Mutational analysis of a nanobody designed against a cupin domain protein

The target was an (S)-ureidoglycine aminohydrolase cupin domain-containing protein from Micrococcales.

Target sequence: MSYRLWAREDLRTGIWEVTPGEFKSTRPGYDEICQILSGSGTITEPDGSSFEIGPGTLFVTPAGWEGHWTIRETVRKMWVVKNVPADAEQ

Starting nanobody, numbered sequentially along the chain: QVQLQESGGGLVQAGGSLRLSCAGSGRISSRYIMAWFRQAPGKEREFVSSIHLGSGSTVYRDSVKGRFTIARDNAANAVYLQMNSLKPEDTAVYYCAAGRYELDFDYWGQGTQVTVSS

Folding the sequences together gives this model.
């Protein structure tokens, strides 16, 4: 569940919430800045590396990123998404 | 301004198949994601599947993996959801959505009913 709080043409921010479970996420052509407000889980990246997420965890998932999320306690997240400029995609 | 229209819903026996279509009127950028969501009575709308129109990269809800296939036809400005091995729990109104970001969609269709009888 996602709540958009503010949006411009190439940038948005809001709140996101997900109950326990597993899922894949991707970032086609945009960056996302994430700060976890509550909950707990683990993010695993394609090379097998992983990190824990919990209250206060701040991280960036740049354009082209993908990861597997394992949510143990309902996560609330603040997010900011920004399009990659066309020039930067080259 | 994009308008999305779903079609292909209906009544089907468990184990059967349906193919949903979502046609867009207006230009949809290849940078967009198109997705299917569904909502059963008394439940919250849930993600089913998505496809990035530029790369063709797909995502599926775990409970539909191997049974549902999403596909795009950029020339027709359309996406499709092939639903096989249908179960009564797949009964829902299915919505097409389009947007730039995986977690936040801007355009939504009106929905098409899928009913799977046991």
């Amino acid at each position: 569940m996602s709540y958009r709080l503010w949006a411009r043409e190439d940038l948005r921010t809001g709140i996101w919430e997900v109950t326990p479970g597993e899922f894949k996420s991707t970032r086609p052509g945009y960056d996302e800045i994430c700060q976890i407000l509550s909950g707990s889980g683990t993010i695993t990246e394609p090379d097998g590396s992983s990190f824990e997420i919990g209250p206060g965890t701040l991280f960036v998932t740049p354009a082209g990123w993908e990861g597997h999320w394992t949510i143990r306690e309902t996560v609330r997240k603040m997010w900011v998404v920004k399009n990659v400029p066309a020039d930067a995609e080259q | 301004q994009v308008q999305l229209q779903e079609s292909g819903g209906g009544l089907v026996q468990a184990g059967g198949s349906l193919r949903l279509s979502c046609a867009g009127s207006g230009r949809i950028s290849s940078r967009y994601i198109m997705a299917w969501f569904r909502q059963a009575p008394g439940k919250e709308r849930e993600f089913v599947s998505s496809i990035h129109l530029g790369s063709g990269s797909t995502v599926y809800r775990d409970s539909v993996k191997g049974r549902f296939t999403i596909a795009r036809d950029n020339a027709a400005n359309a996406v499709y959801l092939q639903m096989n091995s249908l179960k009564p729990e797949d009964t829902a109104v299915y919505y097409c959505a389009a947007g730039r970001y995986e977690l936040d969609f801007d355009y939504w269709g009106q929905g098409t009913q899928v009913t799977v009888s046991s």

All structures and effects on binding were computed, and none was tested experimentally.

1. Asp104Pro and Asp106Glu altered the binder's CDR3, where both aspartates formed salt bridges with target Arg4 and Arg12, and Asp104 also packed against Arg4 and Trp79. Computed binding went down sharply, and the starting design remained the parent sequence. No reliable complex was obtained. Proline removes a charge and constrains the backbone, while glutamate moves its charge outward, so either could have disturbed the pairing with the arginines.

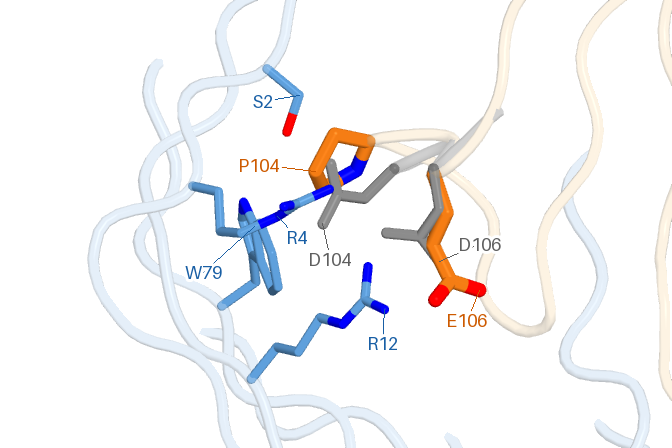
Asp104Pro and Asp106Glu overlaid on the parent pose near target Arg4, Arg12 and Trp79, with old side chains gray, new ones orange and target residues blue. The close-ups each come from a single predicted structure, whose polar contacts are dashed; the discussion ignores those that don't recur across predictions.

2. Ile33Leu changed a CDR1 residue resting on target Pro28, and Thr58Ser a CDR2 residue that grazed target Lys24. The variant ranked higher and became the parent sequence. Leu33 only brushed Pro28, and Ser58 made no lasting contact. Elsewhere, binder Arg100 stopped packing against target Asn83, while framework Asp62 gained hydrogen bonds to target His68 and the Glu22 backbone. The benefit may therefore have been indirect, through a small shift in how the nanobody sat.

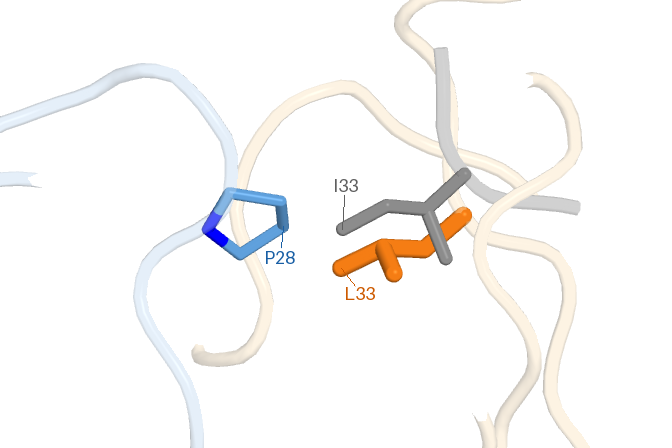
Ile33Leu beside target Pro28.

3. Tyr101Asp, Asp104Glu and Asp106Asn all fell in CDR3. Tyr101 lay against target Arg12, Tyr30, Val81 and Asn83, hydrogen-bonding to the last. Both aspartates paired with the target arginines, and Asp104 also bonded to target Ser2. The variant was a far poorer predicted binder and was discarded. Its placement was uncertain, plausibly because a short carboxylate could not cover the tyrosine's partly nonpolar site and the salt bridges were altered as well.

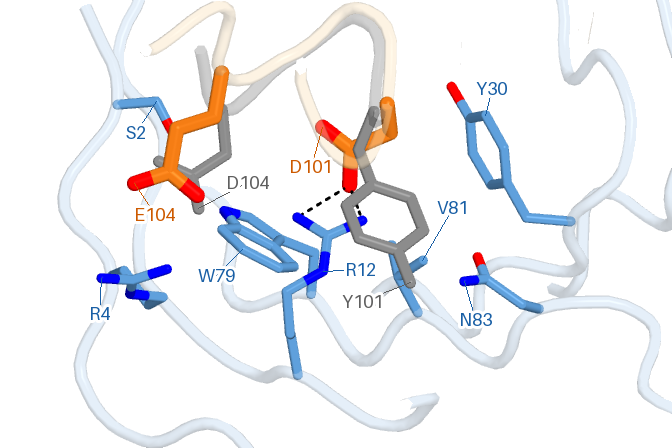
Asp104Glu and Tyr101Asp among target Ser2, Arg4, Arg12, Tyr30 and Val81.

4. Arg100His, Glu102Tyr and Leu103Arg changed the middle of CDR3. Arg100 hydrogen-bonded to target Asn83 and the backbone of Pro28 and Gly29. Glu102 bonded to target Thr26 and formed a salt bridge with Arg27, while Leu103 packed against target Trp16 and Trp79. This combination ranked far lower and was dropped. The model found no dependable binding mode. Removing an acid and introducing arginine near an already basic surface was probably unfavorable.

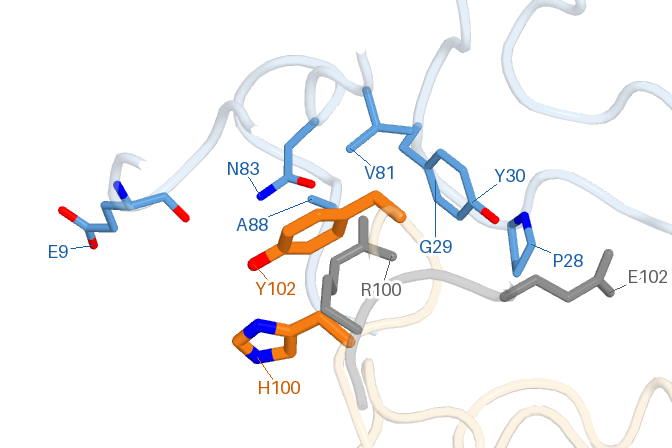
Glu102Tyr and Arg100His overlaid on the parent pose near target Pro28, Gly29, Tyr30 and Asn83.

5. His52Asn and Val59Leu replaced CDR2 residues that packed against target Pro28 and Lys24, respectively. Together they were predicted to impair binding severely and were not kept. Leu59 still met Lys24, but Asn52 hardly reached Pro28. Binder Asp62 lost its contacts with target Glu22, although Glu102 gained packing against target Thr26. The histidine ring may have supported the proline better than a small amide could.

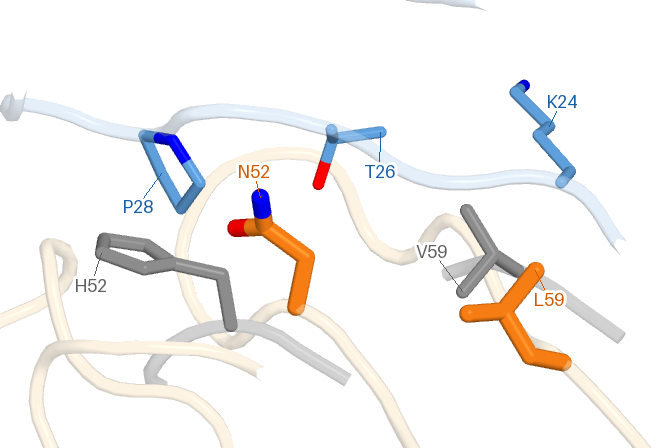
Val59Leu and His52Asn with target Lys24, Thr26 and Pro28.

6. Tyr101Phe removed the hydroxyl from the CDR3 residue that hydrogen-bonded to target Asn83, and Asp106Trp replaced a partner of target Arg4 and Arg12. Computed binding fell steeply, so the parent sequence stood. The variant had no well-defined pose. Since phenylalanine preserved the ring, the lost hydroxyl or the exchange of an acid for a bulky indole seemed the likely cause.

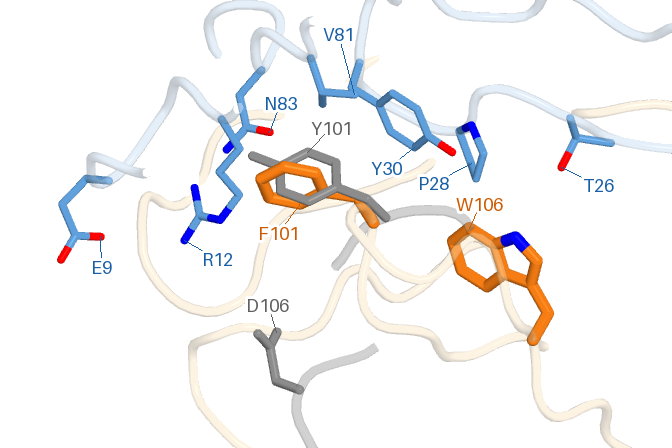
Tyr101Phe and Asp106Trp near target Arg12, Tyr30, Val81 and Asn83.

7. Asp104Glu and Asp106Ser changed the CDR3 aspartates that engaged target Arg4 and Arg12. The variant ranked much lower and was set aside. It could not be placed with confidence, which suggested that a single, longer acid was no substitute for the aspartate pair.

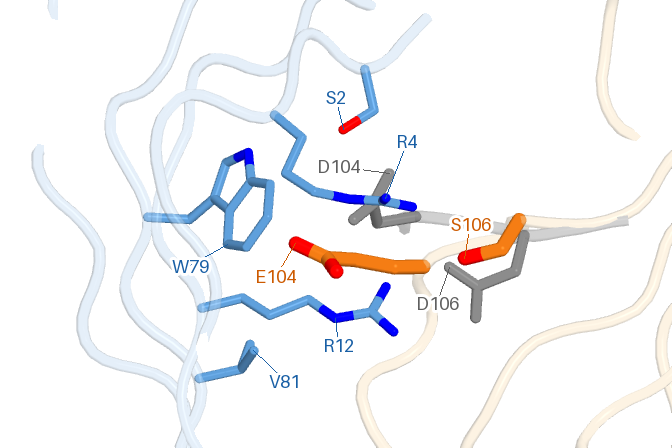
Asp104Glu and Asp106Ser overlaid on the parent pose near target Arg4, Arg12 and Trp79.

8. Leu33Asn altered the CDR1 residue that brushed target Pro28. Leu103Ile altered the CDR3 residue that packed against target Trp16 and Trp79 and bonded through its backbone to Ser2. The result was a much poorer predicted binder, and neither mutation was retained. Ile103 preserved those contacts, but Asn33 had no steady partner, and binder Val59 and Asp62 drew away from target Lys24 and Glu22. That side of the interface apparently loosened, though the contacts did not show which mutation was responsible.

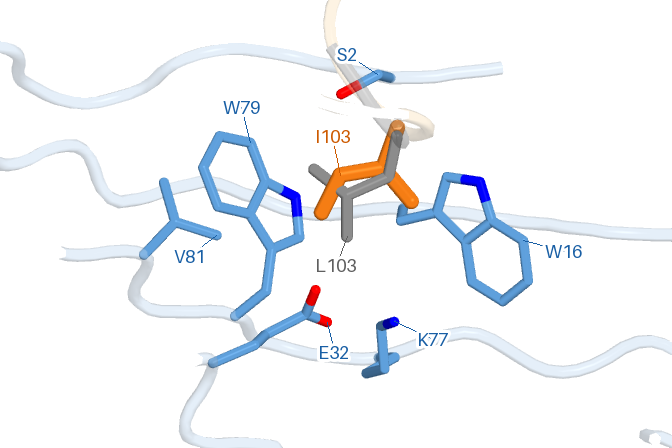
Leu103Ile among target Ser2, Trp16, Glu32, Lys77 and Trp79.

9. Arg31Lys changed a CDR1 residue that touched target Ala88 and formed a salt bridge with Glu89. Tyr101Val shortened the CDR3 residue lying against target Tyr30 and Val81. Computed binding dropped heavily, and the variant was abandoned. No convincing complex emerged. Lysine conserved the charge, so suspicion fell mainly on valine, which lacks tyrosine's reach and hydroxyl.

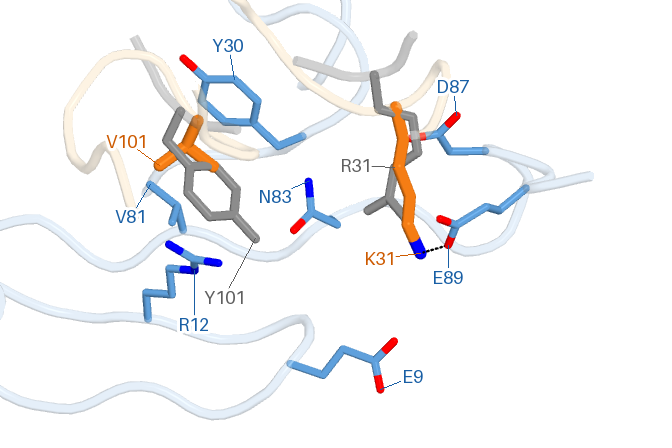
Tyr101Val and Arg31Lys with target Tyr30, Val81, Asn83 and Glu89.

10. Arg31Asn and Arg100Asp replaced the CDR1 partner of target Glu89 and the CDR3 partner of target Pro28, Gly29 and Asn83. The pair was predicted to impair binding greatly and was not carried forward. The pose was unresolved. Aspartate cannot donate arginine's hydrogen bonds, and the more negative binder may have been repelled by the target's acidic tail.

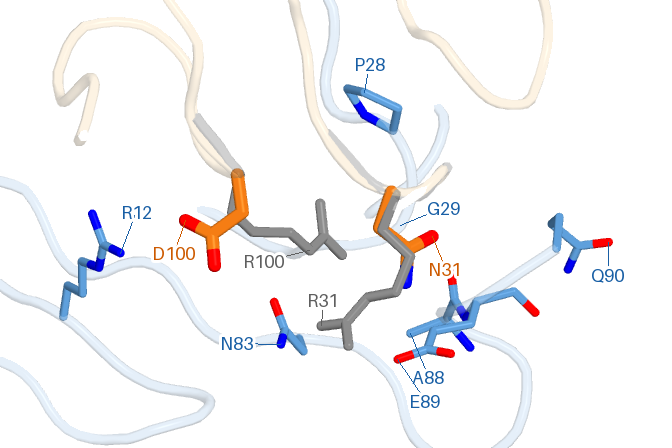
Arg31Asn and Arg100Asp overlaid on the parent pose near target Pro28, Gly29, Asn83 and Glu89.

11. Ser30Asp changed a CDR1 residue with no steady target contact. In CDR3, Leu103Phe changed the residue against target Trp16 and Trp79, and Phe105Tyr one that grazed target Arg4. Computed binding went up, and this variant became the parent sequence. Phe103 kept the backbone bond to target Ser2 and packed against Trp16, Phe23, Ser25 and Arg27, leaving Trp79. Asp30 and Tyr105 added no contacts, but framework Glu44 and Phe47 now met target Thr19 and Phe23. The broader packing may have outweighed the loss of a hydrogen bond from binder Glu102 to target Thr26 and of some packing by binder Asp104.

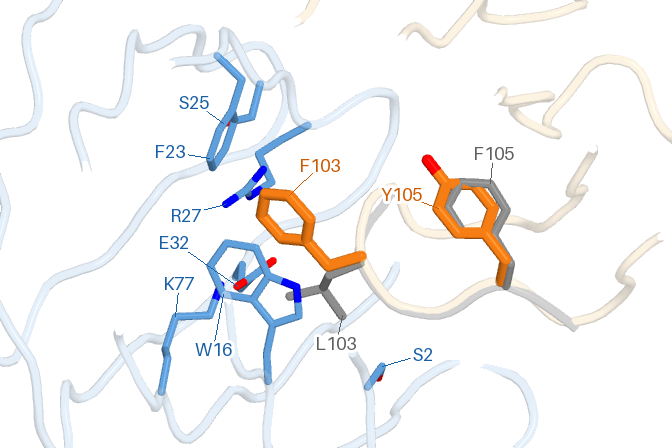
Leu103Phe and Phe105Tyr, shown with target Trp16, Phe23, Ser25 and Arg27.

12. Glu102Gln neutralized the CDR3 partner of target Arg27, and Asp106Arg reversed the charge facing target Arg4 and Arg12. The variant ranked far below the parent sequence and was discarded. It lacked a reliable pose, consistent with lost salt bridges and repulsion between arginines.

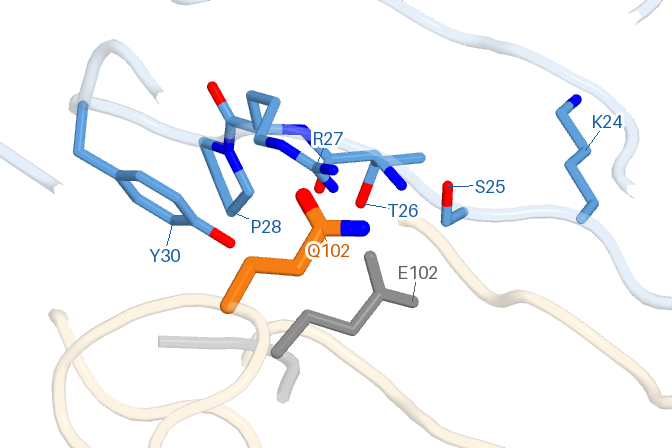
Glu102Gln overlaid on the parent pose near target Ser25, Thr26, Arg27 and Tyr30.

13. Leu33Val shortened the CDR1 residue now packing against target Pro28. Glu102Leu and Asp104Gly removed CDR3 acids paired with target Arg27 and with Arg4 and Arg12, respectively. This was a far poorer predicted binder, and the parent sequence was kept. No clear binding mode appeared. Neither leucine nor glycine can form a salt bridge, and glycine may also have made the loop too flexible.

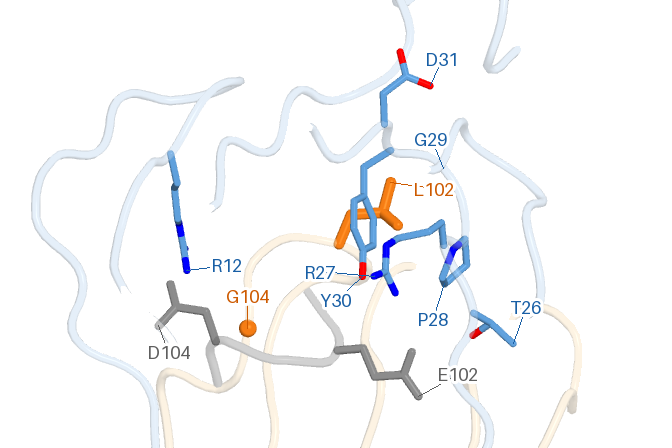
Glu102Leu and Asp104Gly overlaid on the parent pose near target Arg12, Thr26 and Arg27.

14. Leu33Val, at target Pro28, was combined with Arg100His and Asp106Asn in CDR3. Arg100 at this stage bonded to target Asn83 and Glu89, while Asp106 still paired with target Arg4 and Arg12. Computed binding went down markedly, and all three were dropped. The complex was poorly defined, perhaps because largely neutral replacements gave up salt bridges to both acidic and basic partners.

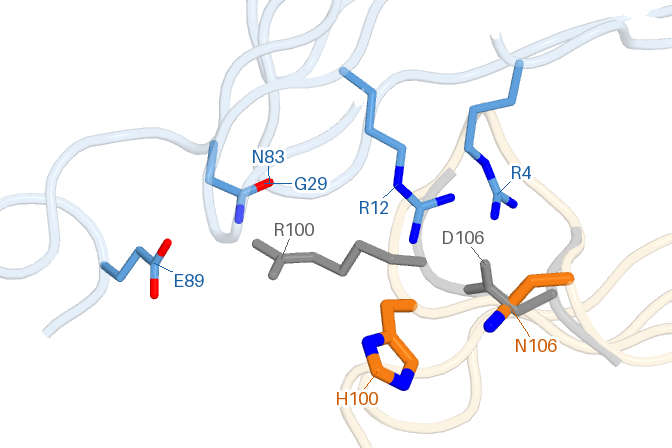
Arg100His and Asp106Asn overlaid on the parent pose near target Arg4, Arg12, Asn83 and Glu89.

15. Arg100Phe and Tyr101Met replaced neighboring CDR3 residues that both hydrogen-bonded to target Asn83, with Tyr101 also covering Tyr30 and Val81. They were predicted to impair binding substantially and were not adopted. The nanobody found no consistent position, suggesting that hydrophobic bulk alone did not satisfy this partly polar site.

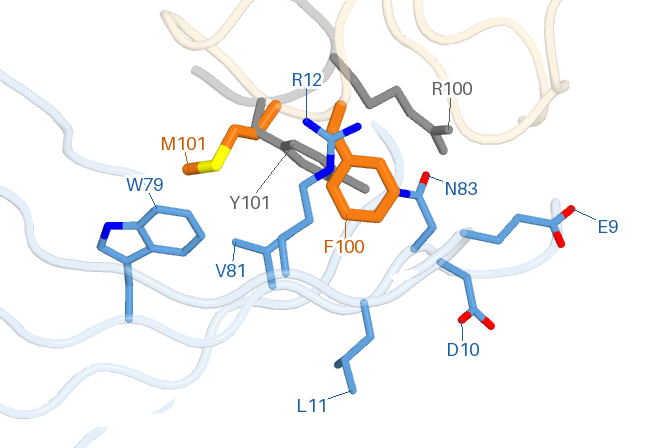
Arg100Phe and Tyr101Met near target Arg12, Val81 and Asn83.

16. Phe103Met changed the CDR3 residue against target Trp16 and Phe23, and Asp104Gln its neighbor, which bonded to target Ser2, Arg4 and Arg12. The variant ranked much lower, leaving the parent sequence unchanged. No trustworthy pose resulted. Methionine resembles the leucine tolerated earlier at 103, so the lost charge at 104 was the likelier cause.

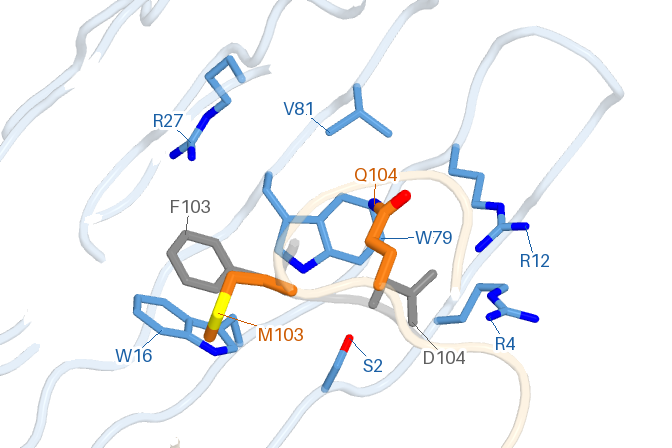
Phe103Met and Asp104Gln overlaid on the parent pose near target Arg4, Arg12, Trp16 and Trp79.

17. Val59Glu put an acid at the CDR2 position against target Lys24, and Asp106Asn neutralized a CDR3 partner of target Arg4 and Arg12. Computed binding declined steeply, and the variant was set aside. Its pose was too uncertain to show any pairing with Lys24. Any such attraction apparently did not offset the missing charge at 106, and Glu59 may itself have been unsuitable.

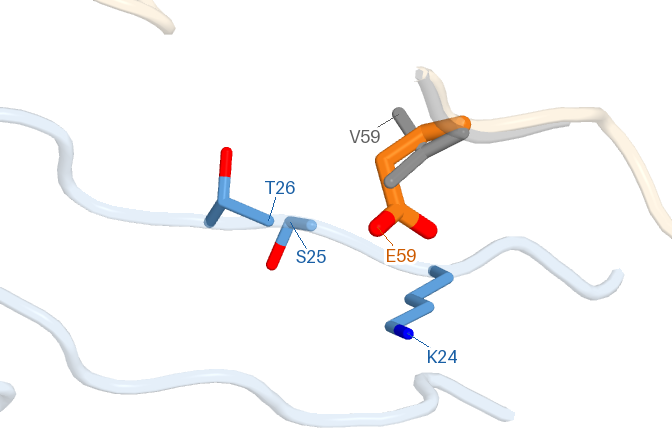
Val59Glu overlaid on the parent pose near target Lys24, Ser25 and Thr26.

18. Ser58Thr restored the original CDR2 residue at a position with no steady target contact. Arg100Asp and Tyr101His changed the CDR3 partners of target Asn83, which also touched Glu89 and Val81, respectively. The variant was a much poorer predicted binder and was not kept. It had no dependable placement. Aspartate may have repelled target Glu89, and histidine may have been too short to stand in for tyrosine.

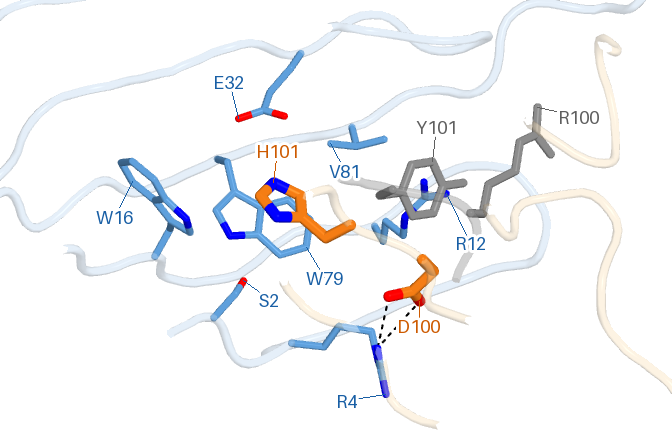
Tyr101His and Arg100Asp, shown with target Arg4, Arg12, Trp79 and Val81.

19. Val59Tyr enlarged the CDR2 residue against target Lys24, and Phe103Ser shrank the CDR3 residue against target Trp16, Phe23, Ser25 and Arg27. The pair was predicted to improve binding and was carried forward. Tyr59 packed against target Lys24, Thr26 and Glu66 and hydrogen-bonded to the latter two. Ser103 lost the backbone bond to target Ser2 but lay against Trp16 and Trp79 and hydrogen-bonded to Glu32 and Lys77. Binder Leu33, Glu102 and Asp104 gained contacts with target Thr26, Ser25 and Arg4, respectively. Both new hydroxyls seemed to satisfy polar groups that the nonpolar side chains could not, although their contributions were not separated.

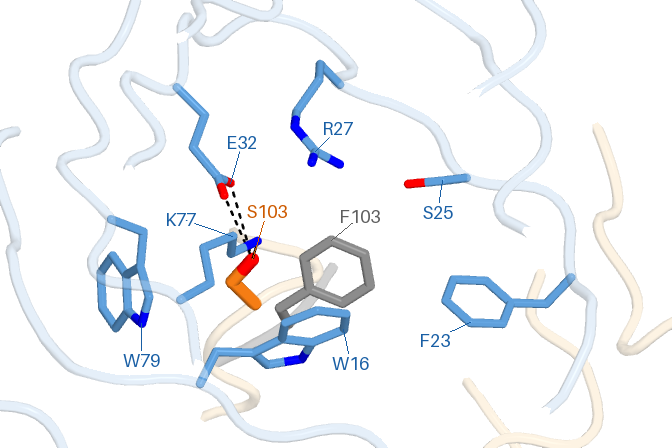
Phe103Ser among target Trp16, Glu32, Lys77 and Trp79.

The variant from trial 19 was the best overall. It had a confidently modeled interface and ranked far higher than the starting design, from which it differed by Ser30Asp, Ile33Leu, Thr58Ser, Val59Tyr, Leu103Ser and Phe105Tyr.

Final nanobody sequence: QVQLQESGGGLVQAGGSLRLSCAGSGRISDRYLMAWFRQAPGKEREFVSSIHLGSGSSYYRDSVKGRFTIARDNAANAVYLQMNSLKPEDTAVYYCAAGRYESDYDYWGQGTQVTVSS

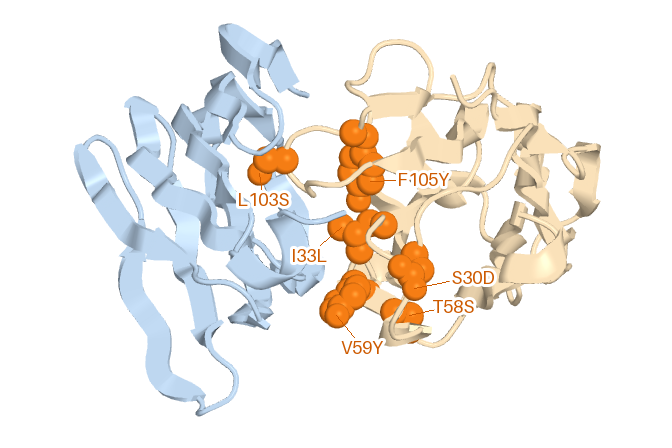
The final complex, with the target pale blue, the binder pale orange and side chains that differ from the start as orange spheres.

Because every trial combined mutations, preferences at single positions remained inferences. The predictions favored an acidic CDR3, with binder Glu102 facing target Arg27 and the short acids Asp104 and Asp106 facing target Arg4 and Arg12. They also favored Arg100 as a hydrogen-bond donor to the target backbone at Pro28 and Gly29, and Tyr101 for a site at target Tyr30, Val81 and Asn83 that suited a ring with a polar tip. Position 103 was more permissive: leucine, phenylalanine and serine all appeared in parent sequences, with serine reaching target Glu32 and Lys77 beside the tryptophans.

Outside CDR3, the models favored Tyr59 spanning target Lys24, Thr26 and Glu66, nonpolar Leu33 and the His52 ring against target Pro28, and framework contacts such as Asp62 with target Glu22 and His68. The changes to avoid were neutralizing or reversing the CDR3 acids, replacing Arg100 or Tyr101, and placing small polar residues against target Pro28, since every variant that did so was a far poorer predicted binder.